Reading a binder through its mutations: a designed minibinder on a Phytophthora effector

The surface this binder covers is made mostly from target helices. Much of it is greasy, built from leucine, valine, phenylalanine and methionine side chains, with glutamines and positively charged lysines set among them. The target is an RxLR effector protein from Phytophthora, and the chain used here may be just one domain of it. Phytophthora species are plant pathogens, and effectors of this family act inside the host plant's cells.

Target sequence: MTVWSRLKFSDNVDNALSSGKLGMFSKYIAKYYPNNVKSVLERFTVKYGEDAVAKALVTATNKGTMKDFASKLQTQQLEGCRKVIVLSKYVNLFNGKNPQDKTQLFSVMKNGFGGDGGLARMVTAARRVGDPEIELTAKQYQKGLFKQWFAGDIKPENVYAKFLNGKEGHMEKAIVAQYKAHYDKQMNPQVYTFNDPRRS

The binder is a 78-residue helical minibinder. Its first and third helices do most of the touching.

Starting binder sequence: MSEEFKRLLHALLSEVADKFAEIFSEIFESGFIDPEEMERLLEAVEILKNGDSSPEEKFKSFSFLMQQSDKLIEKLEQ

Folding the sequences together gives this model.
């Protein structure tokens, strides 16, 4: 078949199954050979072997299902963080007339989340919920945590090893970048007049 | 901590726990969670739903579910 041979499907069956060439070939067969006893599947079976095609189809199905589960679980993580932040805000509004009650809640949350790193991850995740009021509240907890780190002379580059178990994923990089912004502001605060050299 | 905070924490985290359990059950039925891992996940869910659990115990269990969720997401996205 000239069209089949001209498309030059990858020798890797997984790449061929995910290729836009498969869509083009399927449309061609549907248009010009609607009653063809040879199907797109038969062509793939001849090229790659029945066992390889079957394994690749199962793998592709499993990958789609696994990505759906990961998305559901990530959404639930964000909603859980959101609820914890909302609750802490209401507690501060209704019971937080005593500064020691606020300090106790912060310590209990930090201890429960497994220390500074765990709390940092939780509040950073809550900032991504897309709710401006939740983001503002999460920023306040984060700022409190960053103030403690700054007072303890923790440099931004040392946060990975000290609090994040040496992990440098997207979440950890976001935490360190946000702390670096805080750190740099504390080292070079805004002056009364911008760029006034008499203040430095 | 105030008793009002404890009641609100319990109500909210019970709802969170139910949703986690639902999602974990779907993943477990699809074969991506070991039975021993599922038992530990459900134990943490039960701590969140237990009215007698302290706020610290609830946050610890919630953090455990978050950490295990991160591990599962990493495995699911391979």
């Amino acid at each position: 078949m000239t069209v089949w041979s001209r498309l030059k499907f990858s020798d890797n069956v997984d790449n061929a199954l995910s290729s836009g060439k498969l869509g083009m070939f399927s449309k061609y067969i549907a248009k010009y050979y609607p009653n063809n006893v040879k199907s797109v599947l038969e062509r793939f079976t001849v090229k790659y072997g029945e066992d390889a095609v079957a394994k690749a189809l199962v793998t592709a199905t499993n990958k789609g299902t696994m990505k759906d589960f990961a998305s559901k679980l990530q959404t639930q993580q964000l909603e859980g963080c959101r609820k914890v932040i909302v609750l802490s805000k209401y507690v501060n509004l209704f019971n937080g007339k005593n500064p020691q009650d606020k300090t106790q809640l912060f310590s209990v949350m930090k201890n429960g989340f497994g220390g500074d790193g765990g709390l940092a991850r939780m509040v950073t995740a809550a900032r991504r919920v897309g709710d401006p009021e939740i983001e503002l509240t999460a920023k306040q907890y984060q700022k409190g945590l960053f103030k403690q780190w700054f007072a303890g002379d923790i440099k931004p580059e040392n946060v990975y090893a000290k609090f994040l178990n040496g992990k440098e994923g997207h979440m950890e990089k976001a935490i360190v970048a946000q702390y670096k912004a805080h750190y740099d502001k504390q080292m070079n605060p805004q002056v009364y007049t911008f760029n006034d050299p008499r203040r430095s | 901590m105030s008793e009002e905070f404890k009641r609100l924490l319990h109500a909210l985290l019970s709802e969170v726990a139910d949703k986690f359990a639902e999602i974990f059950s779907e993943i477990f039925e699809s074969g991506f969670i070991d039975p021993e891992e599922m038992e530990r996940l459900l134990e943490a869910v039960e701590i969140l739903k237990n009215g007698d659990s302290s706020p610290e115990e609830k946050f610890k269990s919630f953090s455990f579910l978050m950490q295990q969720s991160d591990k599962l997401i990493e495995k699911l996205e391979q």

The structures are computed models, and every effect on binding comes from a structure prediction model's own scoring of the interface; nothing here is measured.

At the start, the binder's Phe5, Leu8, Leu9 and Leu12 gather around the target's Leu87. Its Phe59 and Phe62 reach the target's Val84 and Phe113, while its Ile27, Phe32 and Leu76 sit near the target's Phe69. The binder's Glu15 and Glu26 form salt bridges with the target's Lys83 and Lys72.

Each design below changes the running best, which is the starting binder at first. A design that is predicted to bind better becomes the new running best; otherwise the running best stays as it is. Cover the answer and guess first.

Q: If Ser63 to Gln and Met66 to Lys were made together, would binding to the target suffer?

A: Yes, binding is predicted to suffer, so the running best stays. Both residues are on the binder's third helix. Ser63 hydrogen-bonds through its side chain to the backbone of the target's Phe113, and Met66 lies against the target's Gln77, with its own backbone hydrogen-bonded there. The model finds no reliable placement for either new side chain. Perhaps the longer Gln and the charged Lys suit these close-fitting spots poorly, but the pair can't be untangled.

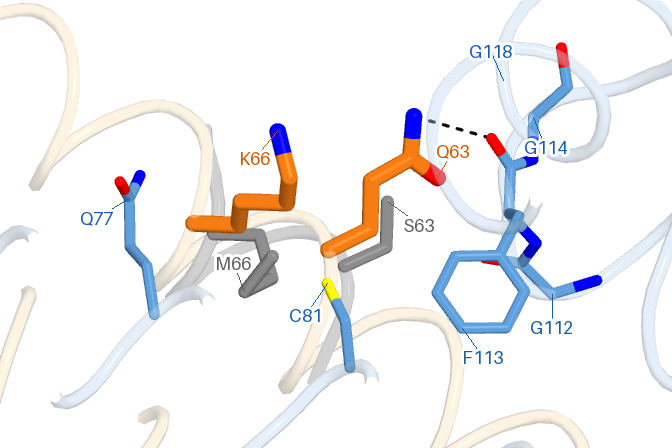
Ser63 to Gln and Met66 to Lys near the target's Gln77, Cys81, Gly112 and Phe113, with old side chains gray, new ones orange and the target blue. Each close-up shows one of several predicted models, with close polar atoms joined by dashes; only those that persist from model to model count as bonds in the text.

Q: What does combining Leu12 to Pro with Leu76 to Lys do to binding?

A: It is predicted to weaken binding severely, and the running best is kept. Leu12, in the first helix, rests on the target's Leu87. Leu76, near the end of the third, covers the target's Met66, Phe69 and Ala70. Neither replacement settles into a trustworthy position. Proline disrupts helices and lysine brings a charge to a greasy patch, so either could plausibly do harm; their shares are unknown.

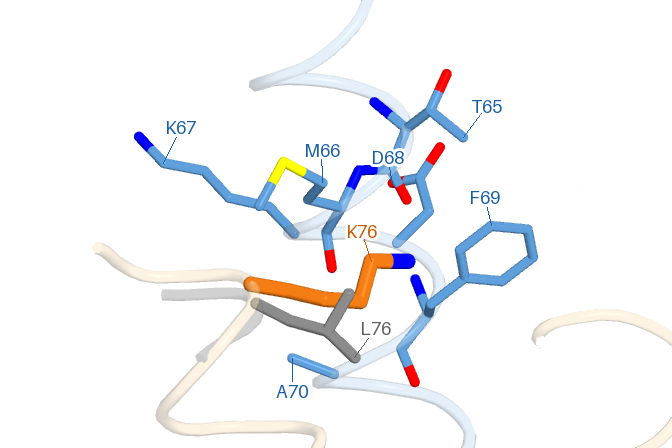
Leu76 to Lys, laid onto the earlier design's pose, beside the target's Met66, Phe69 and Ala70.

Q: With respect to the target, would you kindly let me know whether the Val16 to Asn plus Phe59 to Lys variant is predicted to be an improvement on the running best?

A: No, it is predicted to be a large step backward, and it is set aside. Val16 touches the target's Gly80 and Lys83, and its backbone hydrogen-bonds to Gln76. Phe59 fills a pocket lined by the target's Val84, Val108, Met109, Gly112 and Phe113. The model can't place either new residue with confidence. A likely reason is that both mutations swap a greasy side chain for a polar or charged one, though the two losses can't be separated.

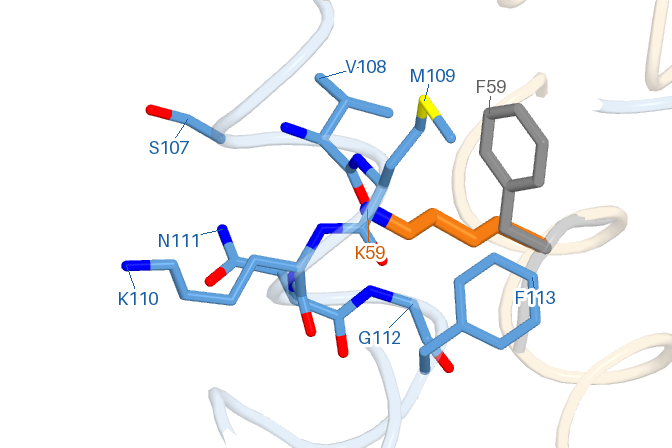
Phe59 to Lys, laid onto the earlier design's pose, among the target's Val108, Met109, Gly112 and Phe113.

Q: I hope you don't mind my asking, but does making Glu4 to Asp and Asp70 to Pro together reduce how well the binder holds onto the target?

A: Yes, the hold is predicted to be reduced, so the running best is unchanged. Glu4 has no steady contact with the target, while Asp70, on the third helix, hydrogen-bonds to the target's Gln77. Neither new side chain gets a dependable position. Proline can't offer the side-chain hydrogen bond that Asp provides, which may be the larger part of the problem, but the mutations are only seen together.

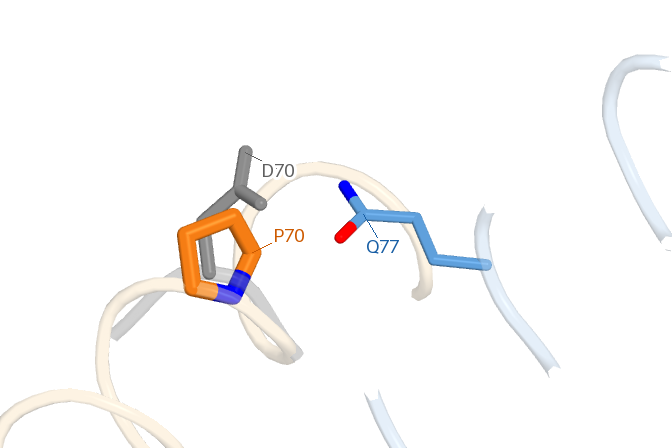
Asp70 to Pro beside the target's Gln77.

Q: Assuming the Ile27 to Lys plus Pro55 to Asp variant were built, would it beat the running best at binding the target?

A: Probably not; it is predicted to fall short, and the running best carries on. Ile27, on the first helix, nestles against the target's Phe69 and Leu73. Pro55, at the third helix, only grazes Val108. No firm position emerges for Lys27 or Asp55. Both mutations put a charge beside greasy target residues, which probably costs something, in proportions that stay unknown.

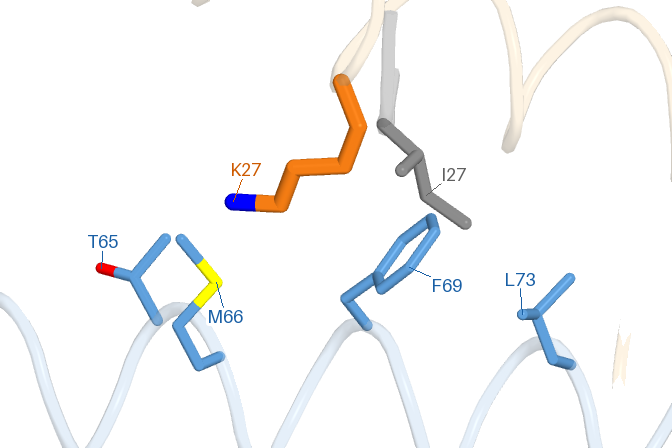
Ile27 to Lys near the target's Met66, Phe69 and Leu73.

Q: If Glu15 to Asp were made, would binding to the target suffer?

A: No, it is predicted to hold steady, which earns no replacement of the running best. Glu15 pairs with the target's Lys83 in a salt bridge, and Asp15 keeps that bridge. Elsewhere, the binder's Lys19 comes close to Lys83, like charge near like, and Phe59 loses its touch on Val84. The shorter side chain carries the same negative charge, which probably explains the steady result.

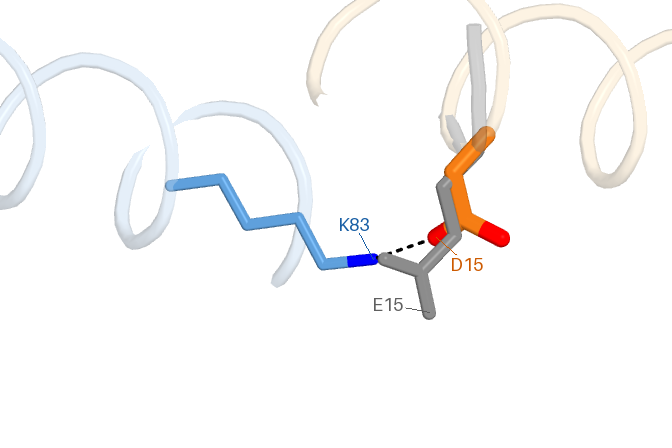
Glu15 to Asp facing the target's Lys83.

Q: What does combining Phe59 to Gly with Phe62 to Ser do to binding?

A: It is predicted to weaken binding severely, so the running best remains. The two phenylalanines stand side by side on the third helix: Phe59 meets the target's Val84, Val108, Met109, Gly112 and Phe113, and Phe62 meets Gly80, Val84 and Phe113. The model has no confident placement for the small replacements. Losing two large aromatic side chains most likely leaves this greasy area poorly filled, though neither loss is tested alone.

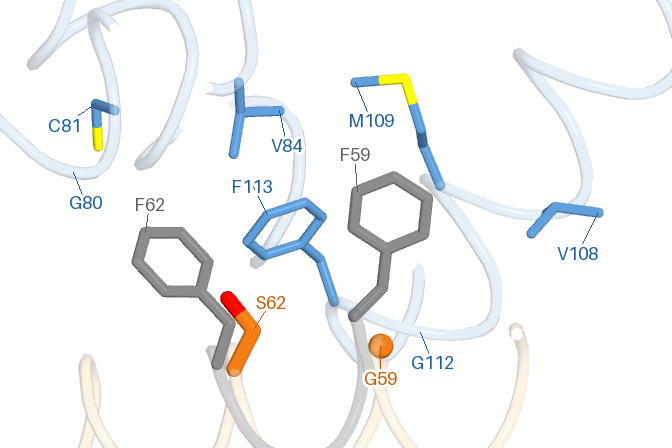
Phe59 to Gly and Phe62 to Ser, laid onto the earlier design's pose, around the target's Gly80, Val84, Val108 and Phe113.

Q: With respect to the target, would you kindly let me know whether the Met1 to Phe plus Pro55 to Val variant is predicted to be an improvement on the running best?

A: No, it is predicted to be roughly equal, and the running best stays. Met1, in the loop before the first helix, touches the target's Leu105 and Val108; Phe1 keeps both and adds Gln104. Val55 makes a fuller contact with Val108 than Pro55 does. All the side chains involved are nonpolar, so the character of this edge hardly changes. Why the added contacts bring no predicted gain isn't clear.

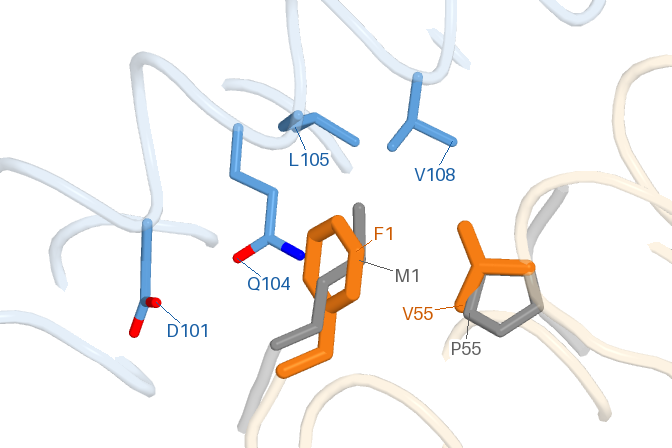
Met1 to Phe and Pro55 to Val near the target's Gln104, Leu105 and Val108.

Q: I hope you don't mind my asking, but does making Ser2 to Asn and Leu76 to Phe together reduce how well the binder holds onto the target?

A: No, the hold is predicted to become firmer, and this design becomes the running best. Residue 2 brushes the target's Asn95 both before and after. Phe76 covers the same Met66, Phe69 and Ala70 that Leu76 does, while the binder's Phe20 loses its contact with Leu73. A larger, aromatic side chain may cover the greasy patch better, but the contact list doesn't show it, and the pair shares the credit.

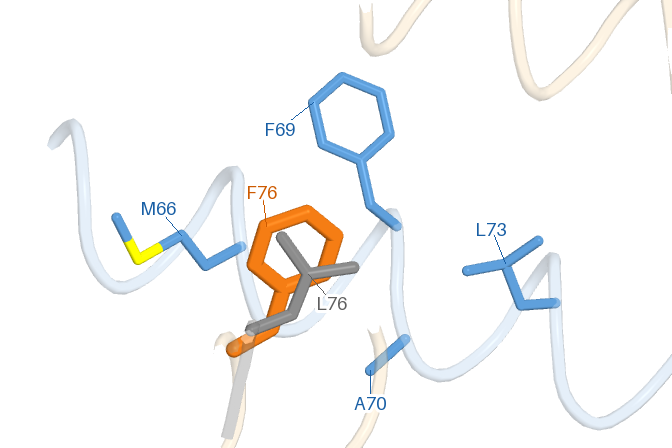
Leu76 to Phe against the target's Met66, Phe69, Ala70 and Leu73.

Q: Assuming the Leu12 to Met variant were built, would it beat the running best at binding the target?

A: Probably not; they are predicted to be even, so Leu12 stays. Leu12 leans on the target's Leu87. Met12 does too, and also reaches Lys83, while Phe59 gives up Val84 elsewhere. Leucine and methionine are both nonpolar and similar in size, which fits the level result.

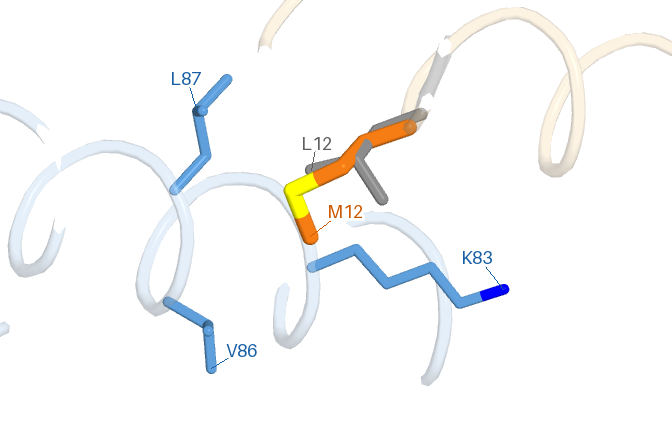
Leu12 to Met beside the target's Lys83 and Leu87.

Q: If Phe5 to Ala were made, would binding to the target suffer?

A: No, it is predicted to hold steady, and the running best keeps Phe5. That may surprise you, because Phe5 touches the target's Leu87, Val91 and Leu105, and Ala5 keeps only Val91. Met1 also loses Val108 and Ser69 loses Leu73, while Val16 gains Lys83. Alanine is nonpolar but much smaller, so a cost would be easy to expect; the contacts don't explain its absence.

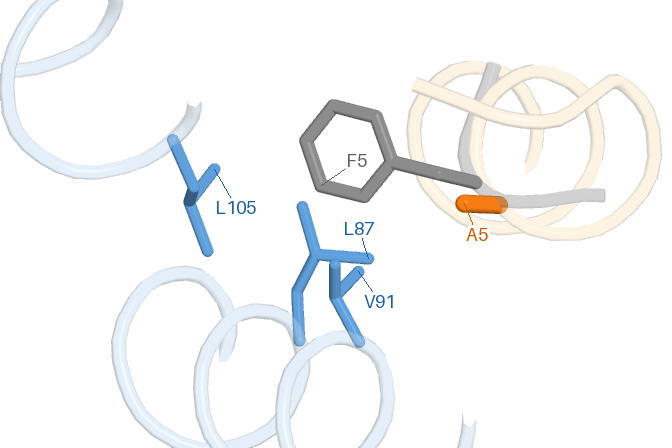
Phe5 to Ala near the target's Leu87, Val91 and Leu105.

Q: What does combining Met1 to Leu with Phe20 to Tyr do to binding?

A: It is predicted to strengthen binding, and this design becomes the running best. Leu1 keeps everything Met1 has: contact with the target's Gln104, Leu105 and Val108, plus a hydrogen bond from its backbone to Gln104. Tyr20 stays on Gln76 but leaves Gln77. Elsewhere, Leu12 gains Lys83, Val16 loses Gly80, and Ser69 loses Leu73 and Gln77. Tyrosine's polar hydroxyl may suit a glutamine-rich spot, but the contacts alone don't account for the gain, and neither mutation can claim it.

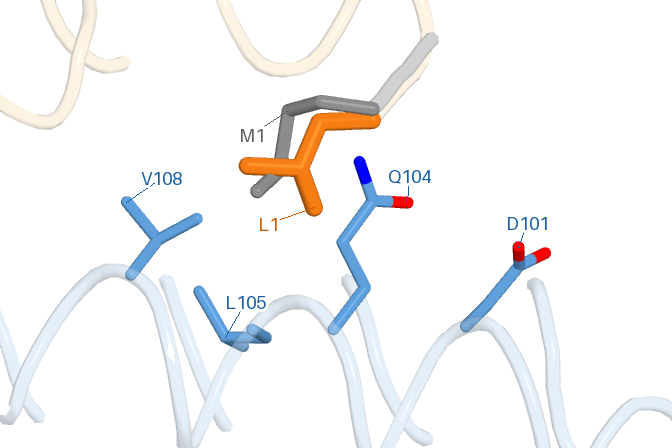
Met1 to Leu near the target's Gln104, Leu105 and Val108.

Q: With respect to the target, would you kindly let me know whether the Val16 to Ile variant is predicted to be an improvement on the running best?

A: Yes, it is predicted to be an improvement, and it becomes the running best. Val16 has its backbone hydrogen bond to the target's Gln76; Ile16 keeps that and also touches Gly80. Around it, Leu12 gains Val84, Met66 gains Phe113 and Ser69 regains Leu73, while Phe62 loses Cys81. This mutation stands alone, so the predicted gain is its own. The slightly larger nonpolar side chain probably fills the space better.

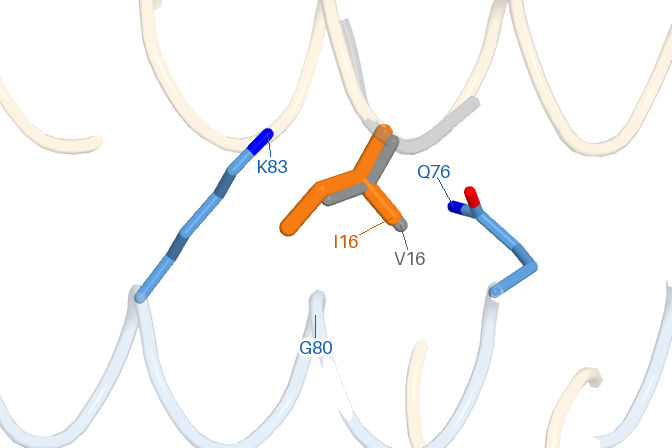
Val16 to Ile near the target's Gln76, Gly80 and Lys83.

Q: I hope you don't mind my asking, but does making Tyr20 to Phe and Phe24 to His together reduce how well the binder holds onto the target?

A: Yes, the hold is predicted to be greatly reduced, and the running best is kept. Phe20 touches the target's Gln76 and regains Gln77, yet His24 only skims Leu73, where Phe24 sits firmly. Ile16 loses its backbone hydrogen bond to Gln76, Lys60 loses a backbone one with Gly112, and Leu12 loses Val84; new touches on Lys83 and Gln77 don't make up for this. Histidine is more polar than phenylalanine and may suit Leu73 less, but the two mutations arrive together.

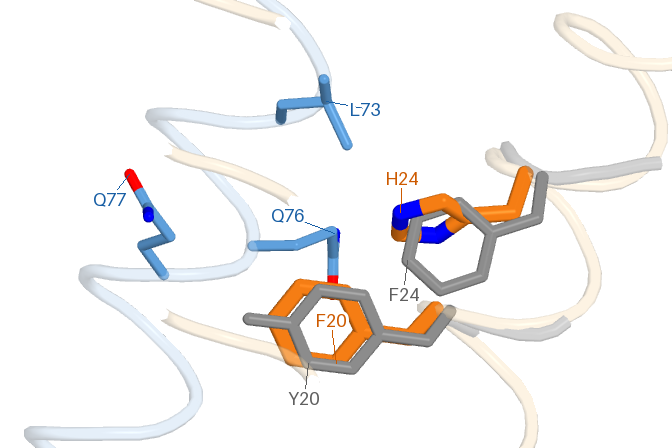
Tyr20 to Phe and Phe24 to His near the target's Leu73, Gln76 and Gln77.

Q: Assuming the Ile33 to Leu plus Glu77 to Asn variant were built, would it beat the running best at binding the target?

A: Probably not; they are predicted to be even, so the running best stands. Residue 33 has no steady contact with the target before or after. Glu77 rests on Ala70, while Asn77 makes only faint contact with Ala70 and Lys67, and Ser69 loses Leu73. With so little contact at either position, there is probably little to lose.

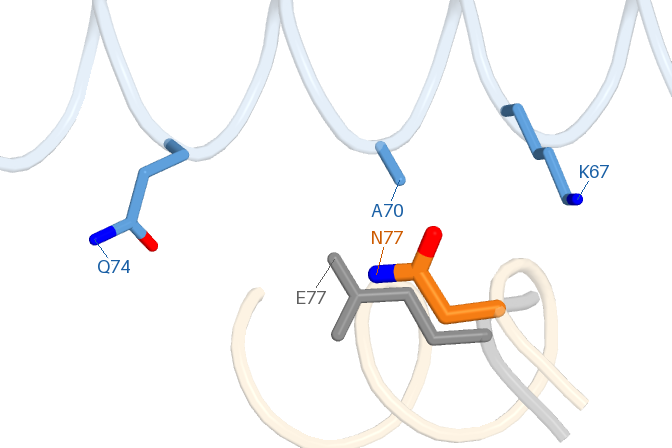
Glu77 to Asn near the target's Lys67, Ala70 and Gln74.

The overall best is therefore the design that adds Val16 to Ile. Compared with the starting binder, it carries Met1 to Leu, Ser2 to Asn, Val16 to Ile, Phe20 to Tyr and Leu76 to Phe, and it is predicted to bind far better.

Final binder sequence: LNEEFKRLLHALLSEIADKYAEIFSEIFESGFIDPEEMERLLEAVEILKNGDSSPEEKFKSFSFLMQQSDKLIEKFEQ

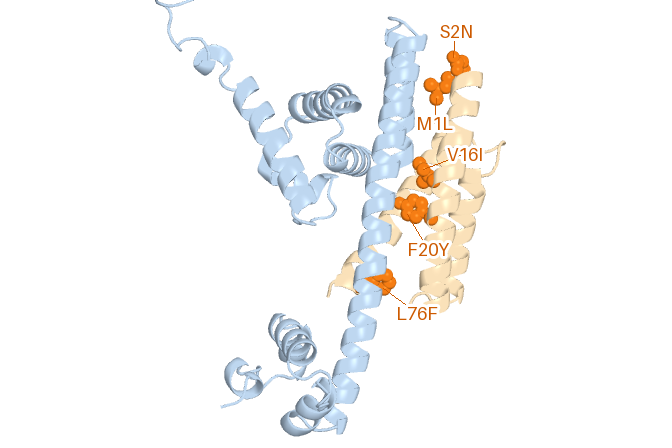
The whole final complex, with the target pale blue, the binder pale orange, and the side chains that differ from the start shown as orange spheres.

What does this target want from a binder? The predictions favor greasy side chains facing its greasy helices. On the binder's third helix, positions 59 and 62 appear to need large aromatics near the target's Val84 and Phe113: designs without them do very badly, though always with two mutations at once. Position 76 favors a nonpolar residue over Met66, Phe69 and Ala70, with Phe in a better design and Lys in a much worse one.

On the first helix, position 16 gives the cleanest lesson: Ile alone improves on Val. Position 12 accepts Leu or Met. Position 27 seems to want a nonpolar residue, and position 24 an aromatic one, each judged from a paired design. Position 15 should keep an acid facing the target's Lys83, and either Glu or Asp serves. Position 1 accepts several nonpolar residues. Position 5 is forgiving, since even Ala holds level.

The predictions advise against lysine facing the greasy patches and proline within the contacting helices, though every such case comes with a partner mutation. They also favor leaving Ser63, Met66 and Asp70 alone, as they make hydrogen bonds to the target. Finally, a longer contact list is no guarantee of a better prediction, and a shorter one does not always mean a loss.